# Shaping a nanobody against a CheX-like protein

The target is a chemotaxis phosphatase CheX-like domain-containing protein from Geodermatophilaceae.

Target sequence: MTTAQTQAQPVSTLLDPATVQSIADEVWPSLVGDGEAFVPVPVAPPAEVVSAWVDIVGPWTGSVVLTCSPATARALTENVLMSRPPAVVDDEDVADALGELANVLGGNIKSVLPGESRLGLPRIGTAPPRGRLDDVCALVGQWRGDFLTITVQGTAPHPSGTEVPQ

Starting nanobody, numbered sequentially along the chain: QLQLQESGPGLVKPSETLSLTCTVSGGSTISNPYFWSWIRQPPGKGLEWIGHIFFVVDPAYNPSLKNRVTISVDTSKNQFSLKLSSVTAADTAVYYCARQDVIYPDIDSRGQGTLVTVSS

This is the structural model for those sequences.
Amino acid sequence: MTTAQTQAQPVSTLLDPATVQSIADEVWPSLVGDGEAFVPVPVAPPAEVVSAWVDIVGPWTGSVVLTCSPATARALTENVLMSRPPAVVDDEDVADALGELANVLGGNIKSVLPGESRLGLPRIGTAPPRGRLDDVCALVGQWRGDFLTITVQGTAPHPSGTEVPQ
Amino acid sequence: QLQLQESGPGLVKPSETLSLTCTVSGGSTISNPYFWSWIRQPPGKGLEWIGHIFFVVDPAYNPSLKNRVTISVDTSKNQFSLKLSSVTAADTAVYYCARQDVIYPDIDSRGQGTLVTVSS
């Protein structure tokens, strides 16, 4: 017999933006480059975006989503891969670099959540999983003046809600 | 269904304050983690971002306007507002309010727009 699983509590009770910022403060210098930082000062969102995400499955189930413009994704990739002109960054390079960022962000966020969780494989695209609006923790900001967000969103059904199929 | 509706005076005198309100209905609340934005289109020109508010973060404004613009939220009425002070004829435009998703900004939820003319 299989019992349906529900989200015991929203991520906002488990994680706050200051903790996500602390994680980004460790990740950016390590992966993006010495002296690089995620700055929590919002800028105008771009017309087009790309996302990289990983799933977390455990007592809290959801996804960690990094979102930026395609141009910013290429610039991040150049830094993550230590690629500089005249090197040419292709779509596979972007997928690898953004996937690595999502994986490391996801692993760090998983480690501060209670209980044991599993981290899914990183994915990249324009259609990350849809999260619940009442189960979110987001860090909005910029890198080198370019729009960038880290969103932690629950994807499991809410115990008292029936809106998941919507 | 999400609906956004701009309201406010269509005519504003030079040097006065342009004031618009966006009423949000049809299921979403402003307390959600979206960008709640004001944009405008002057006659014969492209869209210009005025500013937005992300509910848990201070408002962000277009640097060319930031000394004259205020965006505020009234969550009890599910409304957010624009005030633009010291207007000139250059501020004549169609003004739109919009909701933009943090992850899916290509999901365009925008009001019908309201023309504001700055004229004596």

All structures here are computer models, and the effects on binding are predicted from them, not measured.

## CDR3 and the target's strands

Step 1 combines p.Phe54Arg and p.Pro105Leu, and the binder is predicted to be looser than the starting design, which remains the parent sequence. Binder Phe54, in CDR2, rests on target Ala138 and Val140, while Pro105, in CDR3, meets target Val49. A charged arginine may suit the first nonpolar patch poorly, but the variant cannot be placed reliably, and neither change is tested alone.

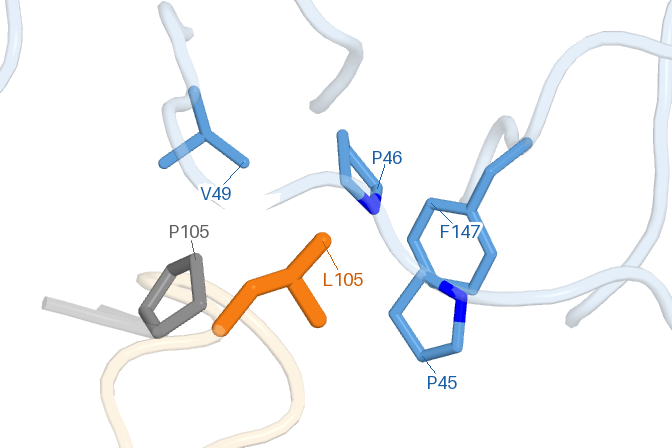
The change p.Pro105Leu near target Val49 and Phe147, with the old side chain gray, the new one orange and target residues blue. Dashes in these pictures mark polar contacts in a single prediction; the description keeps to bonds found in a majority of the models.

Given p.Gln100Asn and p.Val102Asn in step 2, the variant is expected to fall short of the parent sequence. In the binder's CDR3, Gln100 grazes target Pro45 and Val102 leans on target Thr149. Making that valine polar may cost packing, though there is no dependable model of the new complex.

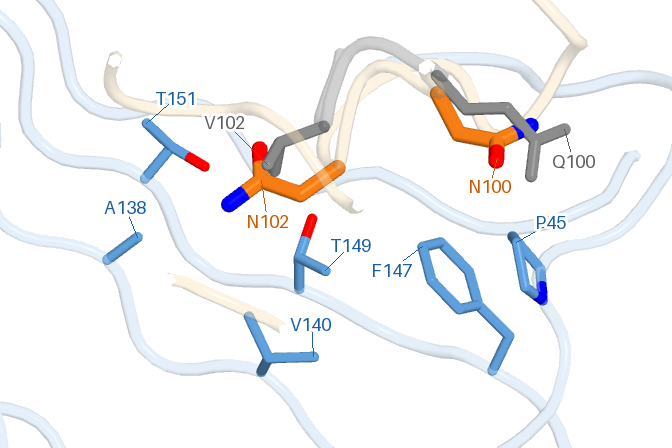
The changes p.Gln100Asn and p.Val102Asn, overlaid on the earlier pose, near target Pro45 and Thr149.

From what the model says, p.Val57Ser with p.Ile103Tyr likely diminishes binding in step 3. Binder Val57 has no lasting contact, whereas Ile103 nestles against target Val65, Pro128 and Thr151. Tyrosine may be too bulky there, but the variant's placement is uncertain. The starting design stays.

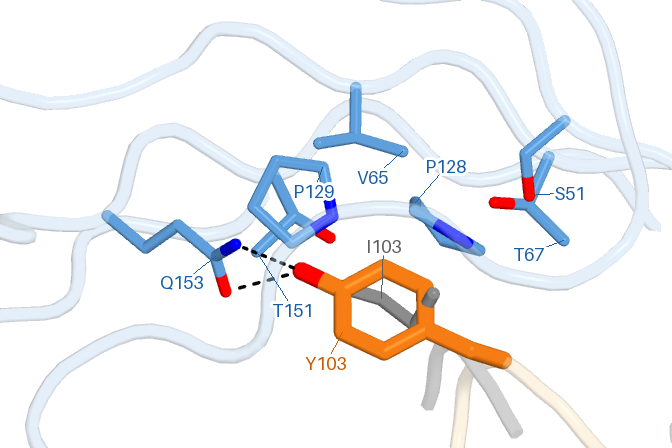
The change p.Ile103Tyr among target Val65, Pro128 and Thr151.

Step 4 pairs p.Ile103Val with p.Pro105Val, and the binder is predicted to be far tighter, becoming the parent sequence. Binder Val103, one carbon smaller than isoleucine, gives up target Val65 but keeps Pro128 and Thr151, and its backbone now hydrogen-bonds to target Thr67. Binder Val105 retains target Val49 and adds Pro45 and Phe147. Elsewhere, the binder's framework Trp49 gains target Pro45, while its Val102 leaves target Thr149. A shorter side chain and release from proline's ring may let the loop settle differently, but the credit belongs to the pair.

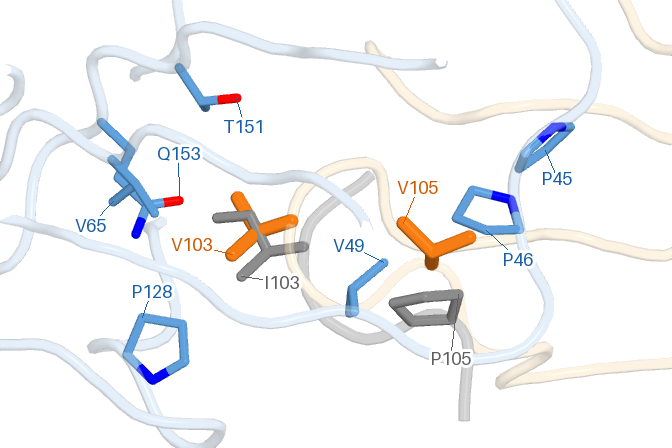
The changes p.Ile103Val and p.Pro105Val with target Pro45, Val49, Pro128 and Thr151.

Given p.Tyr104Thr in step 5, the variant is expected to surpass the parent sequence, and the change is kept. Binder Tyr104 lies along target Ala127, Pro128 and Arg130 and hydrogen-bonds to the Pro128 backbone. Threonine gives all this up and merely brushes target Val49, while binder Pro33 gains target Leu133. These contacts do not readily explain the gain; perhaps accommodating the large ring costs more than its interactions repay.

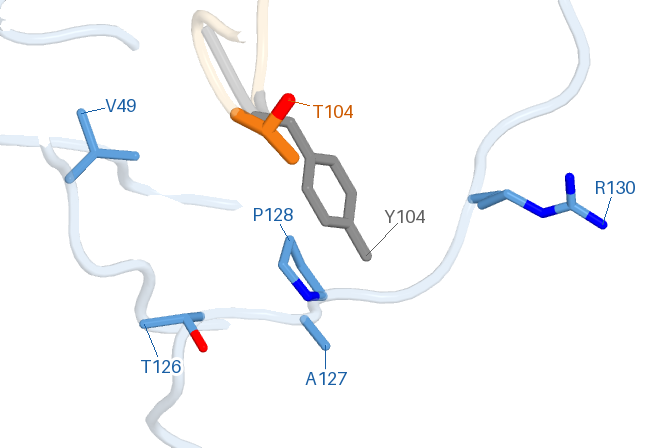
The change p.Tyr104Thr near target Val49, Pro128 and Arg130.

## CDR1 and CDR2

According to the model, p.Pro33Tyr in step 6 likely has little effect on binding, so it is not kept. Like proline, this CDR1 tyrosine touches target Leu133 and Val136, and it adds packing and a hydrogen bond to the backbone of target Gly131. Binder Asn32 gains target Val136, but binder Phe35 loses target Pro45, so the gains and loss may cancel.

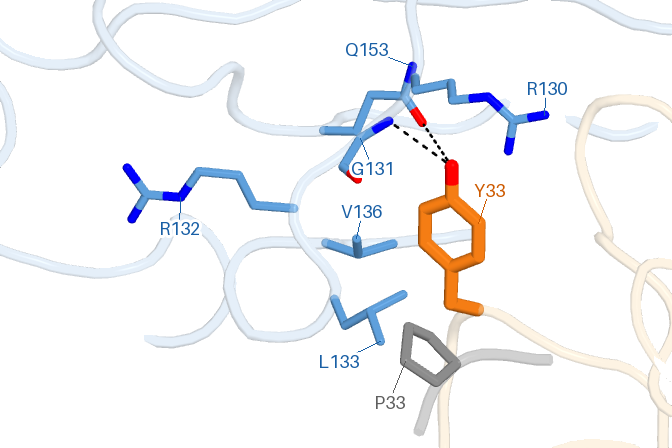
The change p.Pro33Tyr beside target Gly131, Leu133 and Val136.

Step 7 makes p.Asp58Ala and p.Pro59Thr, with binding predicted to be looser. Neither original CDR2 residue holds the target steadily. Afterwards, binder Ala58 skims target Pro42, Thr59 remains unengaged, and the backbone of binder Val102 hydrogen-bonds to target Thr149. The contacts leave the decline unexplained, and the pair is dropped.

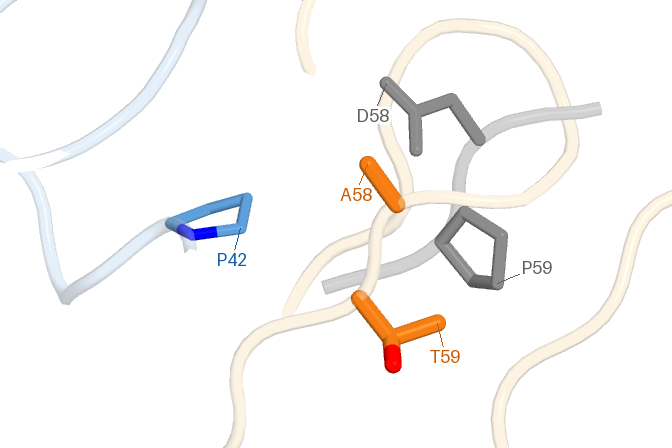
The changes p.Asp58Ala and p.Pro59Thr near target Pro42.

Given p.Tyr34Phe and p.Val57Thr in step 8, the variant is expected to roughly equal the parent sequence, which stays. Either ring at binder position 34 rests on target Leu133, suggesting that the hydroxyl is dispensable. Binder position 57 has no stable partner before or after.

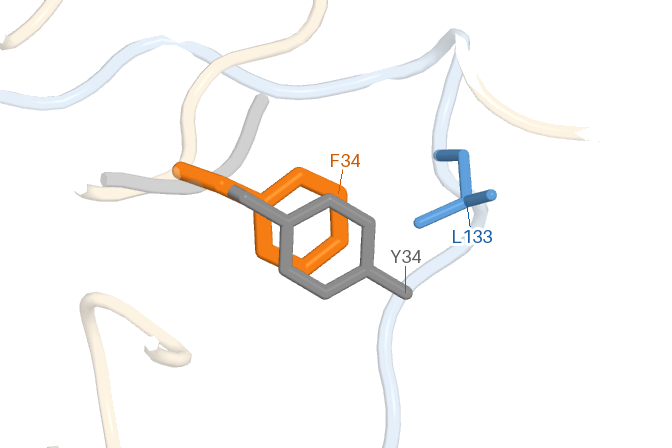
The change p.Tyr34Phe beside target Leu133.

The model indicates that p.Ser31Thr likely diminishes binding in step 9. Neither residue at this CDR1 position engages the target consistently, and binder Ala60 even gains target Val43. The contacts offer no reason for the loss, and serine stays.

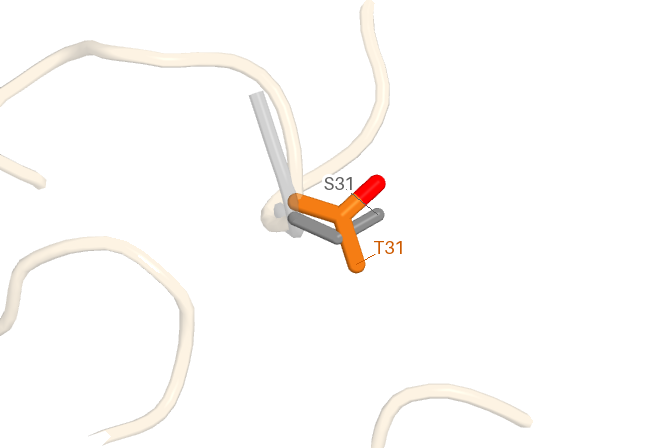
The change p.Ser31Thr, with the old binder overlaid on the new pose and no target residue close enough to draw.

## CDR3 beside target Thr67

Step 10 makes p.Val103Ala, and the binder is predicted to be far looser. Alanine keeps the backbone hydrogen bond to target Thr67 and the contact with Thr151, but no longer reaches Pro128. Binder Pro33 and Phe35 also lose target Leu133 and Pro45, respectively. A new backbone hydrogen bond from binder Val102 to target Thr149 apparently cannot replace the missing packing.

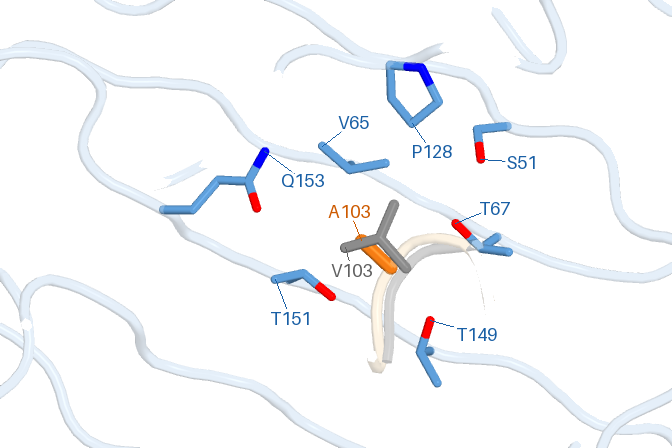
The change p.Val103Ala among target Thr67, Pro128 and Thr151.

Given p.Val103Ser in step 11, the variant is expected to fall far short of the parent sequence. The backbone hydrogen bond to target Thr67 survives, but small, polar serine loses both target Pro128 and Thr151. That bond alone therefore seems insufficient without nonpolar bulk beside it, and valine stays.

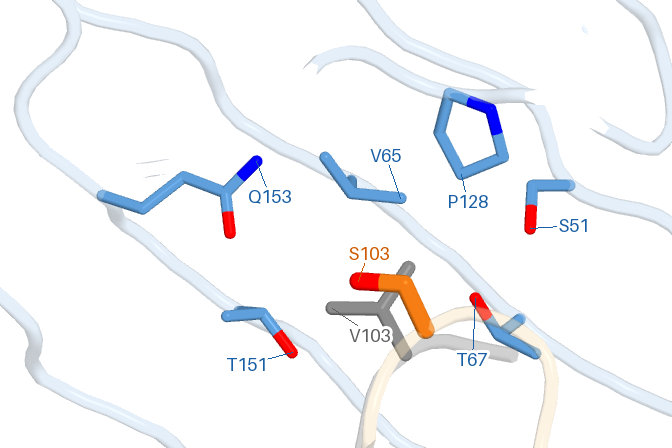
The change p.Val103Ser near target Thr67, Pro128 and Thr151.

## Across the three loops

From what the model says, p.Val57Thr with p.Asp58Ala likely weakens binding in step 12. Neither binder position makes a persistent contact, before or after. Since p.Asp58Ala also appears in step 7, while p.Val57Thr belongs to the neutral pair of step 8, suspicion falls on losing the aspartate. It may support CDR2's shape, although no step isolates it.

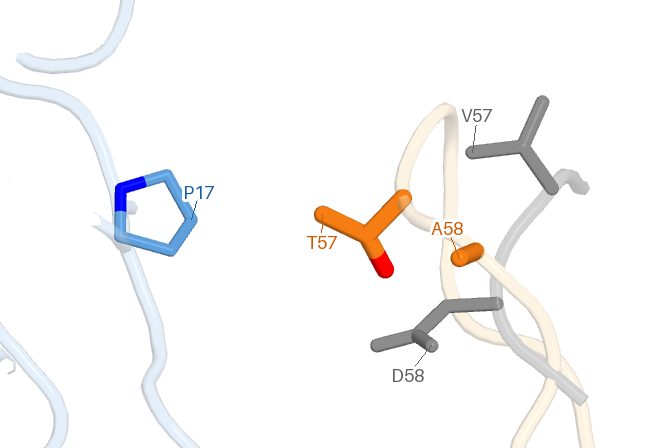
The changes p.Val57Thr and p.Asp58Ala with target Pro17.

Step 13 combines p.Phe35Pro and p.Thr104Ala, and predicted binding is far looser. Binder Phe35 spans target Pro45, Val140 and Phe147, whereas Thr104 only grazes target Val49. Proline removes the aromatic ring and constrains the backbone, making it the likelier cause, but the variant yields no trustworthy arrangement to inspect.

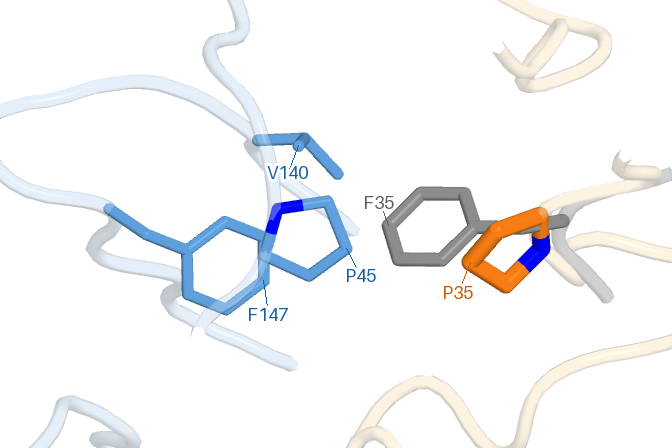
The change p.Phe35Pro facing target Pro45, Val140 and Phe147.

Given p.Asn32Met and p.Phe54Val in step 14, the variant is expected to fall far below the parent sequence. Binder position 32 loses its faint touch on target Leu133, and position 54 loses its hold on target Ala138 and Val140. Valine is nonpolar but probably too short to reach that strand. Together with step 1, this suggests a need for both reach and nonpolar character, though each step includes a second change.

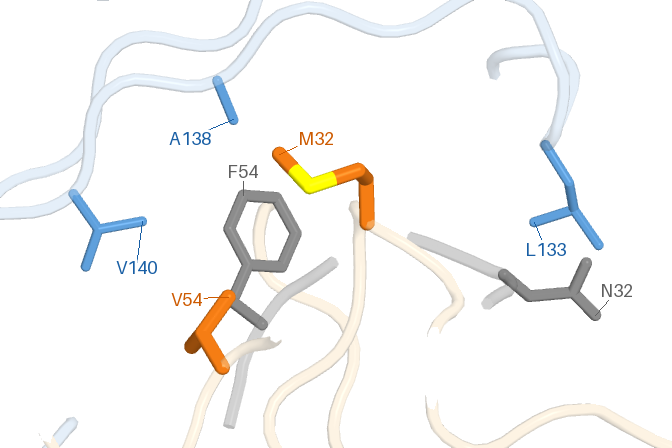
The changes p.Asn32Met and p.Phe54Val near target Leu133, Ala138 and Val140.

By the model's account, p.Phe55Val with p.Thr104Ala likely diminishes binding greatly in step 15. Binder position 55 has no regular target contact in either form. Binder Ala104 still brushes target Val49 and now skims Arg130; binder Asn32 gains packing on target Leu133, while Phe35 loses target Pro45. Such modest shifts hardly explain the drop, so Phe55 or Thr104 may help organize the binder's loops.

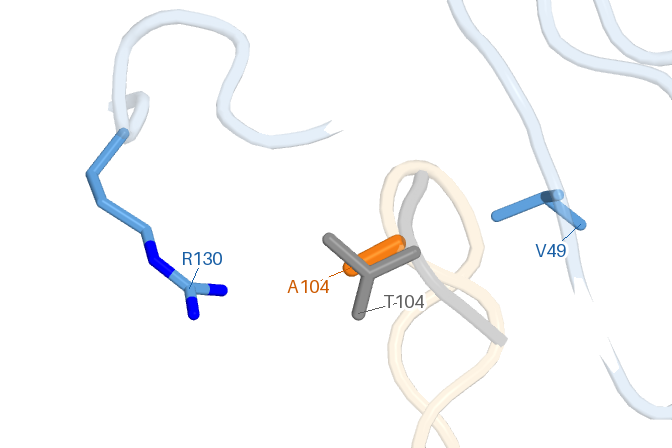
The change p.Thr104Ala near target Val49 and Arg130.

Step 16 makes p.Val103Asn, and the binder is predicted to be far looser. Valine's contacts with target Thr67, Pro128 and Thr151 give way to a complex that cannot be modelled with confidence. As with serine, a polar group seems a poor substitute for valine's methyl groups. The parent sequence is still that of step 5.

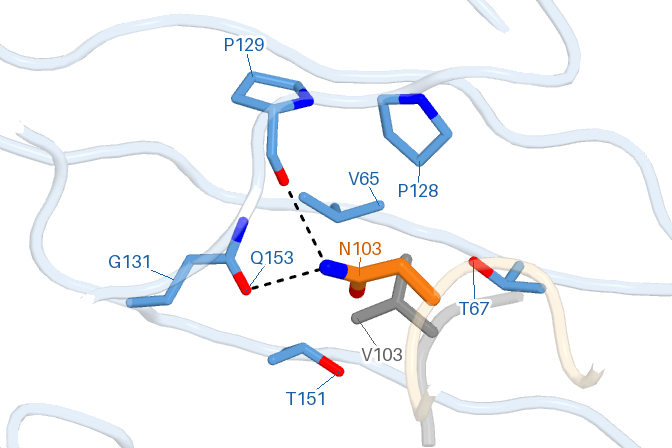
The change p.Val103Asn among target Thr67, Pro128 and Thr151.

Given p.Pro33Asp and p.Gln100Trp in step 17, the variant is expected to surpass the parent sequence, and both are kept. Binder Asp33 retains target Leu133 and gives up Val136, forming a salt bridge with target Arg130 and a hydrogen bond to the backbone of target Asp134. These may offset the nearby negative charge of Asp134 itself. Binder Trp100 lies against target Pro45, which glutamine scarcely reaches.

The surroundings shift too. Binder Asp101 gains target Arg130, and Val102 gains target Ala138 and Thr151, while binder Tyr34, Phe35 and Val103 lose target Leu133, Val140 and Pro128, respectively. Charge pairing and broader packing may both help, but their contributions cannot be separated.

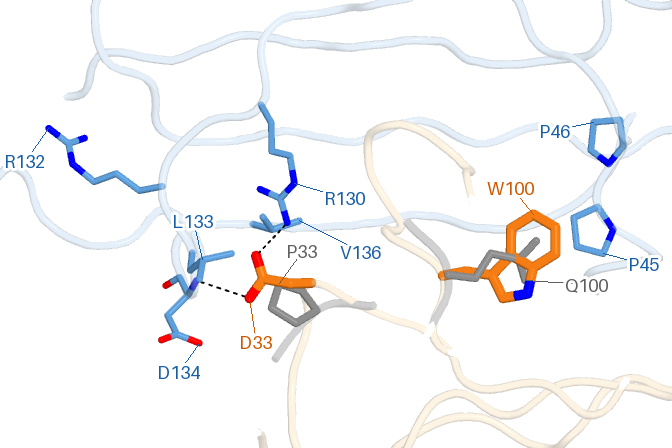
The changes p.Pro33Asp and p.Gln100Trp with target Pro45, Arg130, Leu133 and Asp134.

## The whole interface

The best design carries p.Pro33Asp, p.Gln100Trp, p.Ile103Val, p.Tyr104Thr and p.Pro105Val. It is predicted to bind far better than the start, through a confidently modelled interface.

Final sequence: QLQLQESGPGLVKPSETLSLTCTVSGGSTISNDYFWSWIRQPPGKGLEWIGHIFFVVDPAYNPSLKNRVTISVDTSKNQFSLKLSSVTAADTAVYYCARWDVVTVDIDSRGQGTLVTVSS

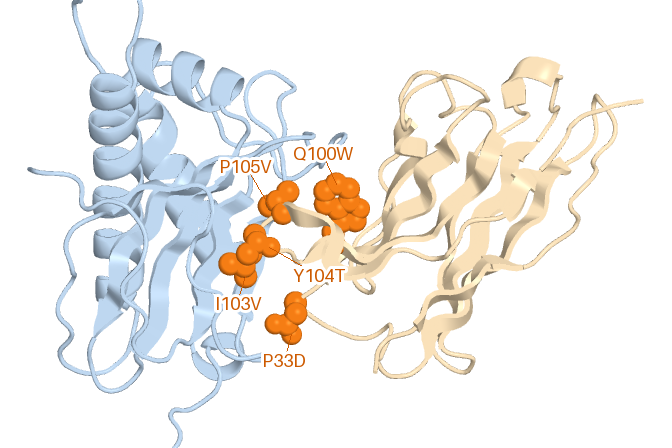
The final complex, with the target pale blue, the binder pale orange and side chains that differ from the start as orange spheres.

The predictions favor nonpolar cover for target Pro45, Val49, Val140 and Phe147, supplied by aromatic rings at binder positions 35, 49, 54 and 100 and valine at 105. They favor valine at binder position 102, against target Ala138 and Thr151, and most clearly at 103, which in the final model hydrogen-bonds through its backbone to target Thr67 and touches Arg130, Val136 and Gln153. Acidic residues at binder positions 33 and 101 complement target Arg130, and threonine is preferred to tyrosine at binder position 104.

The predictions argue against tiny or polar side chains at binder position 103 and against threonine at 31. Less directly, because the evidence comes from paired changes, they also discourage replacing binder Phe35, Phe54, Phe55 or Asp58, even though the last two have no steady hold on the target.